# Side-chain changes in an antibody against a nucleotide excision repair endonuclease

The target, a nucleotide excision repair endonuclease from Oceanospirillales: MESLEAIKREIESYHQNYRHSDLNPPNVSDIYNLFPKGELGGGENSWPSTWPNNGLPGVYFIFDEDLVLLYVGKAKNLGSRLSSYFKYASDRTCRVKDTSWRVKPHFLLTASVDRFFEAPSLEEYLIEKLQPSHNSIGVRG

The starting antibody Fv, heavy and light variable domains: VH: EVQLVQSGAEVKKPGSSVKVSCKASGYSFRLFLTHWVRQAPGQGLEWIGYIFPYDGETKYAQKFQGRVTLTSDKSTSTAYMELSSLRSEDTAVYYCARGRLFQPIMDVWGQGTTVTVSS VL: DIQMTQSPSSLSASVGDRVTITCRASEHISGYLSWYQQKPGKVPKLLIYNANNLQEGVPSRFSGSGSGTDFTLTISSLQPEDVATYYCQHNYLGSYTFGQGTRLEIK

The predicted pose of the binder on its target:
Amino acid sequence: MESLEAIKREIESYHQNYRHSDLNPPNVSDIYNLFPKGELGGGENSWPSTWPNNGLPGVYFIFDEDLVLLYVGKAKNLGSRLSSYFKYASDRTCRVKDTSWRVKPHFLLTASVDRFFEAPSLEEYLIEKLQPSHNSIGVRG
Amino acid sequence: EVQLVQSGAEVKKPGSSVKVSCKASGYSFRLFLTHWVRQAPGQGLEWIGYIFPYDGETKYAQKFQGRVTLTSDKSTSTAYMELSSLRSEDTAVYYCARGRLFQPIMDVWGQGTTVTVSS
Amino acid sequence: DIQMTQSPSSLSASVGDRVTITCRASEHISGYLSWYQQKPGKVPKLLIYNANNLQEGVPSRFSGSGSGTDFTLTISSLQPEDVATYYCQHNYLGSYTFGQGTRLEIK
């Protein structure tokens, strides 16, 4: 809960302090499970169901199996970006494409913004406030 | 199918405690909040609190702080609400509801458990 | 805890009327607000979340608006099946509070 509570607090603070009051809050998704045990294709918000905020601009959060935040990133299209990390294996389970992860990704969530130009600002704010372990090691190529 | 099924009705004396169960199915119970909400006869909805079963984190409405305890059992996907020092004004239908972590939303509700407090 | 005040407490309207229900928060909650419908003898049902997002399966005659402290639920053309009590509810800073409810009747 510590990482999730911090993410909730900082998104709320960013919205309250830096966004116009007439805008809706960023749309933060439920937790998406990349490795659902025995629930392949049947579970809500889990692999291989549609990515949360698919097609929308925003930020994404990658977690290990203990819900510890590993990485924050941004995208013009959140679905396309997540598909670049996570692919089908031959048995249709999730395969993590990027081998530079020191801790295996297990969960993710996304937060959409109204326009992509907000995403770099929100990403930088969240990286500074949350200090994700993998952002300083350049896991993205 | 996403479902929440609650334990049966309870009749209690003032000063006693009640423990209501809420069994979840059809979703990843440990990754969603479970809220508790009550409704006294003829009255509105009143939020009691939530639990996040993943780590047991709880939040309580100020009115219930000190009298309510929320717990869960991940192995049975069951949430529990225990309310102590019961008074007649605690007579109500008690609901559990699935909540999202980041949205002001309770999208699936249990059928409700009637608790009657009388001498 | 943040207090939520709805008005009116009850109202009666004709089929086809435009109906407006308001909700006021005691503190700024931005758009962290939802609307619920509870028909007699039924459990509550989510209608609107994040102030103006329509929940899947909810008729398009329902809409929400507002930000900050003042929020509105609108039914553009009242139908007989809309007889219910309507509740607003916030989630800001990890607490949840319902308004006292608005009972809607068809005259």

The site combines a target helix, running through Leu4, Lys8, Glu12 and His15, with the loop from Asn24 to Asp30 and the strand residues Ile31, Phe107 and Leu109. Numbering is sequential along each chain. All structures and effects here come from computation and are plausible but untested. Each mutant is compared with the parent sequence, the best design up to that point.

## Light Tyr32→Lys

Light Tyr32, in CDR-L1, packs against the target's Glu12, His15 and Pro25. With lysine there, predicted affinity falls steeply. The model finds no reliable placement for the antibody. Lysine could in principle pair with Glu12, but a flexible chain is probably a poor substitute for a broad ring.

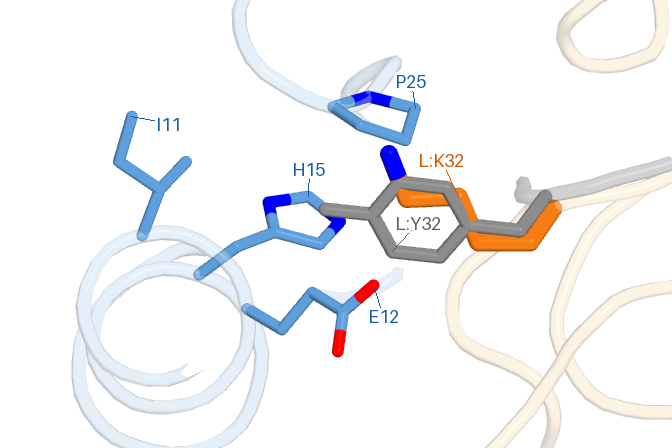
Light Tyr32→Lys overlaid on the parent's pose near Glu12, His15 and Pro25, with the old side chain gray, the new one orange and target residues blue. Each close-up shows one of several predicted models, with close polar atoms joined by dashes; a bond that most other predictions lack is treated as absent in the text.

## Light Gly94→Asp

Light Gly94, in CDR-L3, only grazes the target's Lys8. The change is predicted to stabilize the complex, and Asp94 enters the parent sequence. The new carboxylate forms a salt bridge with Lys8, which apparently outweighs repulsion from the target's nearby Glu5.

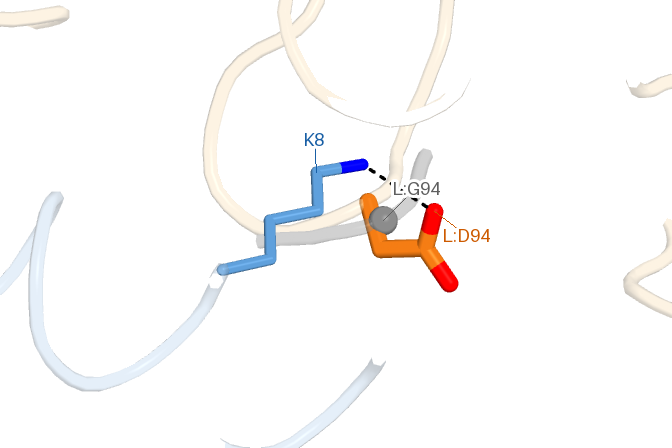
Light Gly94→Asp beside target Lys8.

## Light Tyr32→Ile

Isoleucine replaces the ring that rests on the target's Glu12, His15 and Pro25. The predicted effect is strongly negative. Ile32 makes no lasting contact, and light Ser30, Asn50 and Tyr92 lose interactions with the target's His15, Pro25 and Gln16, respectively, although heavy Ser28 gains a hydrogen bond to target Ser46. Hydrophobicity alone seems insufficient here.

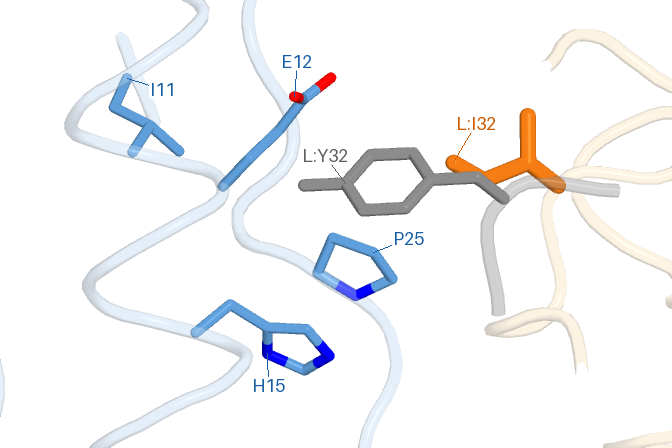
Light Tyr32→Ile with target Ile11, Glu12, His15 and Pro25.

## Light Asn50→Lys

Light Asn50, in CDR-L2, lies against the target's Pro25. Lysine is predicted to destabilize the complex severely. No dependable binding arrangement emerges, perhaps because a longer, charged side chain cannot fit against this loop.

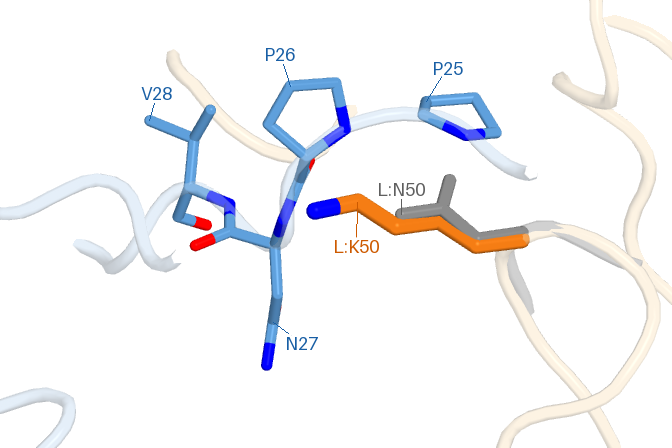
Light Asn50→Lys overlaid on the parent's pose beside target Pro25 through Val28.

## Light Tyr32→Val

This mutant puts a small, branched side chain where tyrosine meets the target's Glu12, His15 and Pro25. Predicted affinity drops sharply. Val32 has no stable contact, and light Ser30, Asn50 and Asn52 lose interactions with the target's His15, Pro25 and Asn24. Together, the lysine, isoleucine and valine mutants suggest that the ring spans helix and loop and steadies its neighbors.

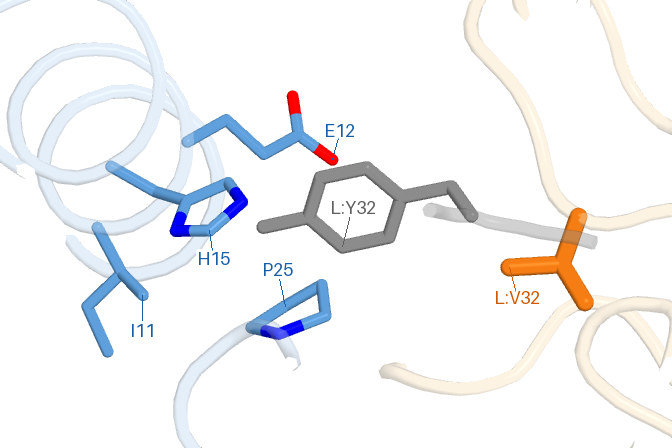
Light Tyr32→Val with target Ile11, Glu12, His15 and Pro25.

## Heavy Pro104→Ser

Heavy Pro104, in CDR-H3, makes only glancing contact with the target's Lys8. Serine is predicted to boost binding and is carried forward. Ser104 forms a hydrogen bond to Lys8, and heavy Phe52 picks up packing against target Leu67. The benefit probably comes from giving the lysine a polar partner, which proline's hydrocarbon ring cannot supply.

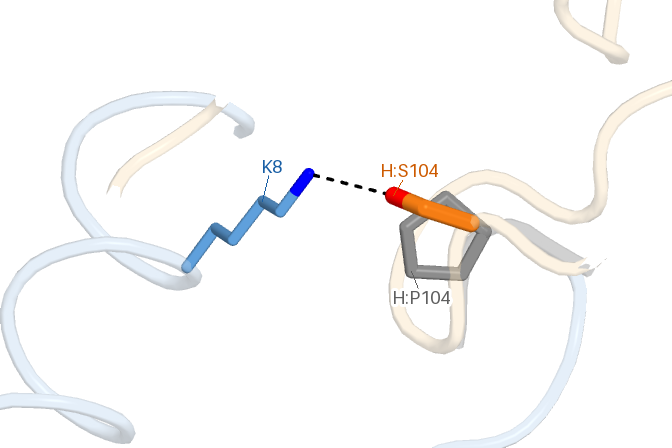
Heavy Pro104→Ser beside target Lys8.

## Light Asn50→Tyr

Here an aromatic ring replaces the asparagine that touches the target's Pro25. The change is predicted to diminish binding greatly, and the model cannot settle on a complex. Rings often stack well on proline, but tyrosine and lysine are both larger than asparagine, so limited room could explain both results.

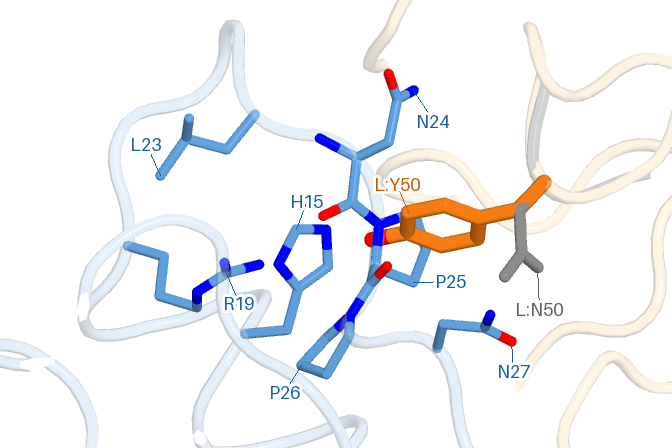
Light Asn50→Tyr overlaid on the parent's pose near target His15, Arg19 and Leu23 through Asn27.

## Light Asn53→Arg

Light Asn53, in CDR-L2, has no persistent contact with the target at this stage. With arginine, predicted affinity is essentially unchanged, so the parent sequence stands. Arg53 reaches the target's Asn27, but this contact seems to add little.

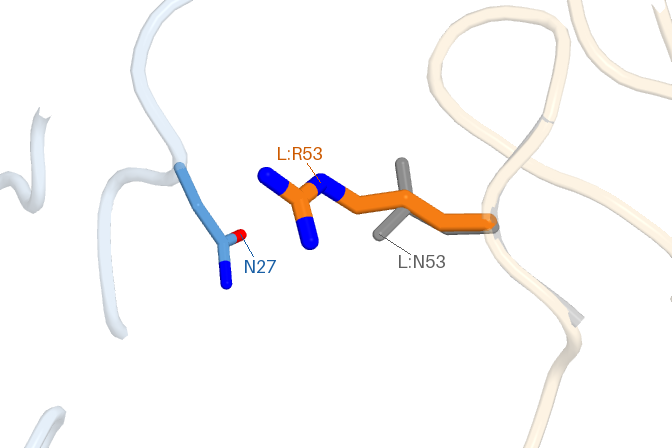
Light Asn53→Arg beside target Asn27.

## Heavy Phe102→Ile

Heavy Phe102, in CDR-H3, nestles among the target's Leu4, Ile7, Lys8, Val28 and Leu109. Isoleucine has a large negative predicted effect. The mutant yields no trustworthy placement. Its shorter, branched side chain probably cannot fill this mostly hydrophobic pocket as the flat ring does.

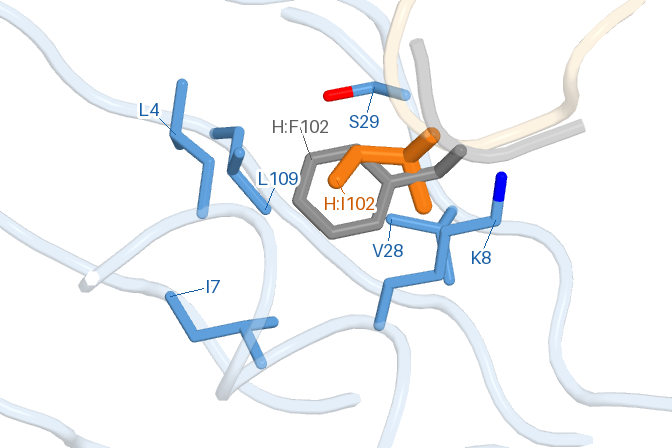
Heavy Phe102→Ile among target Leu4, Ile7, Lys8, Val28 and Leu109.

## Heavy Glu57→Ser and heavy Leu101→Val

Heavy Glu57, in CDR-H2, sits near the like-charged Glu5 of the target, while heavy Leu101, in CDR-H3, packs on target Ile31. Predicted affinity rises, and both changes join the parent sequence. Ser57 touches the target's Met1, and Val101 packs on Leu4 while its backbone hydrogen-bonds to Lys8. Heavy Phe52 now reaches Ile31. Relief of charge repulsion and a better hydrophobic fit are both plausible, but the two contributions cannot be separated.

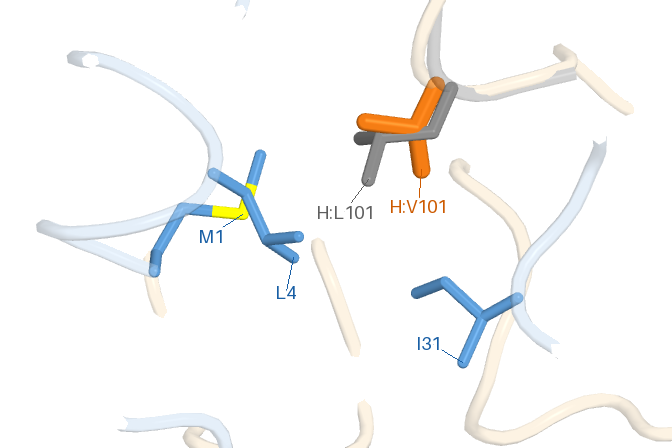
Heavy Leu101→Val with target Met1, Leu4 and Ile31.

## Heavy Arg100→Thr and light Gly31→Glu

Heavy Arg100, in CDR-H3, packs against the target's Asp30 and forms a salt bridge with it. Light Gly31, in CDR-L1, just brushes target Pro25. Together the changes are predicted to destabilize the complex markedly, and no credible arrangement is found. Threonine cannot make the salt bridge, and glutamate may crowd the target loop. Either or both could be responsible.

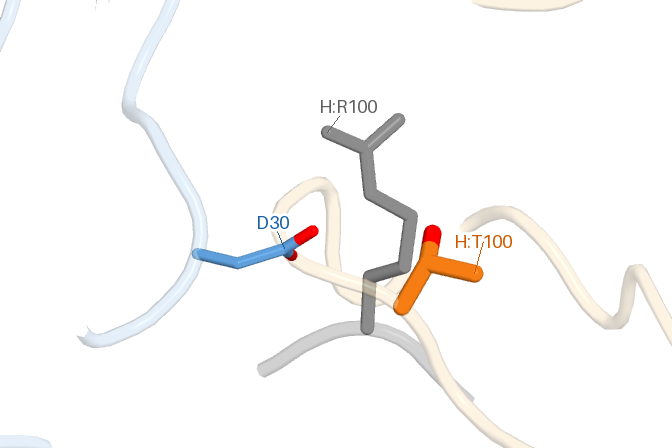
Heavy Arg100→Thr overlaid on the parent's pose beside target Asp30.

## Light Asn53→Arg in the updated parent sequence

In the current parent sequence, light Asn53 hydrogen-bonds to the target's Asn24. The predicted effect of arginine is again neutral, and asparagine stays. Arg53 gives up that bond and rests on target Asn27 instead. The position appears to tolerate either residue.

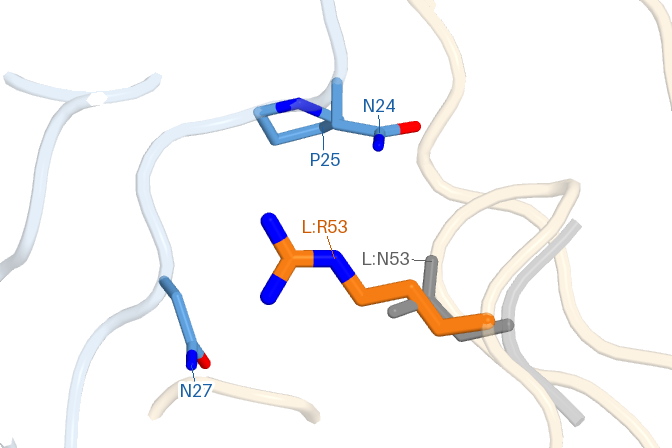
Light Asn53→Arg near target Asn24, Pro25 and Asn27.

## Light Ser30→Lys

Light Ser30, in CDR-L1, hydrogen-bonds to the target's His15 through its backbone, and both touches and hydrogen-bonds to Gln16. Lysine is predicted to diminish binding substantially. Lys30 keeps the backbone bond and the packing but loses the hydrogen bond to Gln16.

Farther away, heavy Tyr50 and Phe52 lose contact with target Met1, and Phe52 with Ile31. New contacts appear with the target's Asp22, Glu44 and Asp66. The local loss seems too small to explain the result, and these scattered differences suggest that the whole antibody shifts.

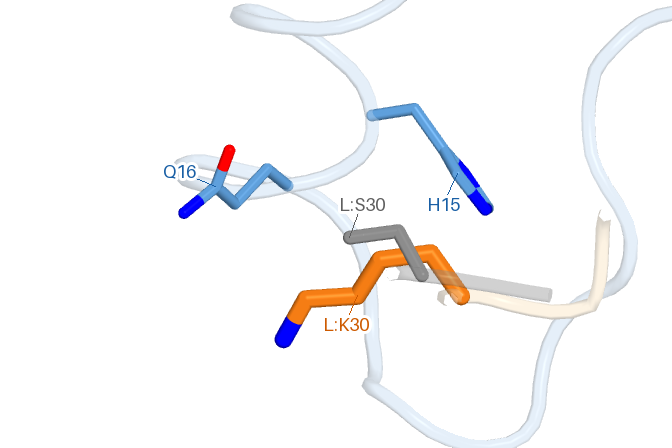
Light Ser30→Lys beside target His15 and Gln16.

## Heavy Phe102→Tyr

This change adds a hydroxyl to the ring held by the target's Leu4, Ile7, Lys8, Val28 and Leu109. Predicted affinity falls, though less than with isoleucine. Tyr102 keeps the packing and hydrogen-bonds to the backbone of Leu4, but heavy Val101 loses its backbone bond to Lys8. The pocket probably suits a plain ring, and accommodating a hydroxyl may displace CDR-H3.

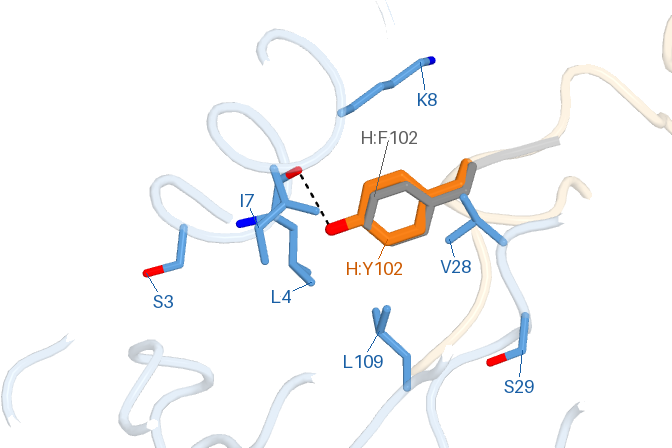
Heavy Phe102→Tyr among target Leu4, Ile7, Lys8, Val28 and Leu109.

## The resulting design

The best design carries light Gly94→Asp and heavy Pro104→Ser, Glu57→Ser and Leu101→Val. Its predicted binding is far stronger than that of the starting antibody, and its interface is modelled with confidence.

Final sequence: VH: EVQLVQSGAEVKKPGSSVKVSCKASGYSFRLFLTHWVRQAPGQGLEWIGYIFPYDGSTKYAQKFQGRVTLTSDKSTSTAYMELSSLRSEDTAVYYCARGRVFQSIMDVWGQGTTVTVSS VL: DIQMTQSPSSLSASVGDRVTITCRASEHISGYLSWYQQKPGKVPKLLIYNANNLQEGVPSRFSGSGSGTDFTLTISSLQPEDVATYYCQHNYLDSYTFGQGTRLEIK

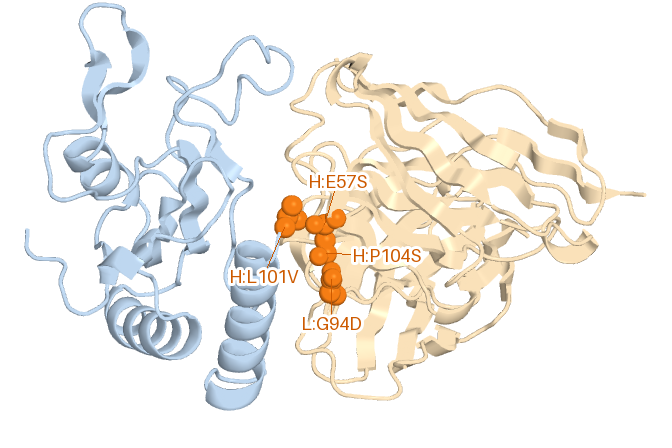
The whole final complex, with the target pale blue, the antibody pale orange and side chains that differ from the start as orange spheres.

## What this target asks of a binder

The predictions favor two aromatic anchors: phenylalanine at heavy 102, in the pocket around the target's Leu4 and Val28, and tyrosine at light 32, across Glu12, His15 and Pro25. They also favor acidic or polar partners for the target's Lys8, supplied by light Asp94 and heavy Ser104. Heavy Ser57 and Val101 are favored as a pair. Heavy Arg100, opposite target Asp30, and light Gly31 are best retained, although neither is tested alone.

Compact polar residues are preferred at light 30 and 50, while light 53 accepts asparagine or arginine. The predictions argue against replacing either anchor with a nonaromatic residue, adding a hydroxyl at heavy 102, or putting larger side chains at light 30 and 50, where the antibody meets the target's Gln16 and Pro25.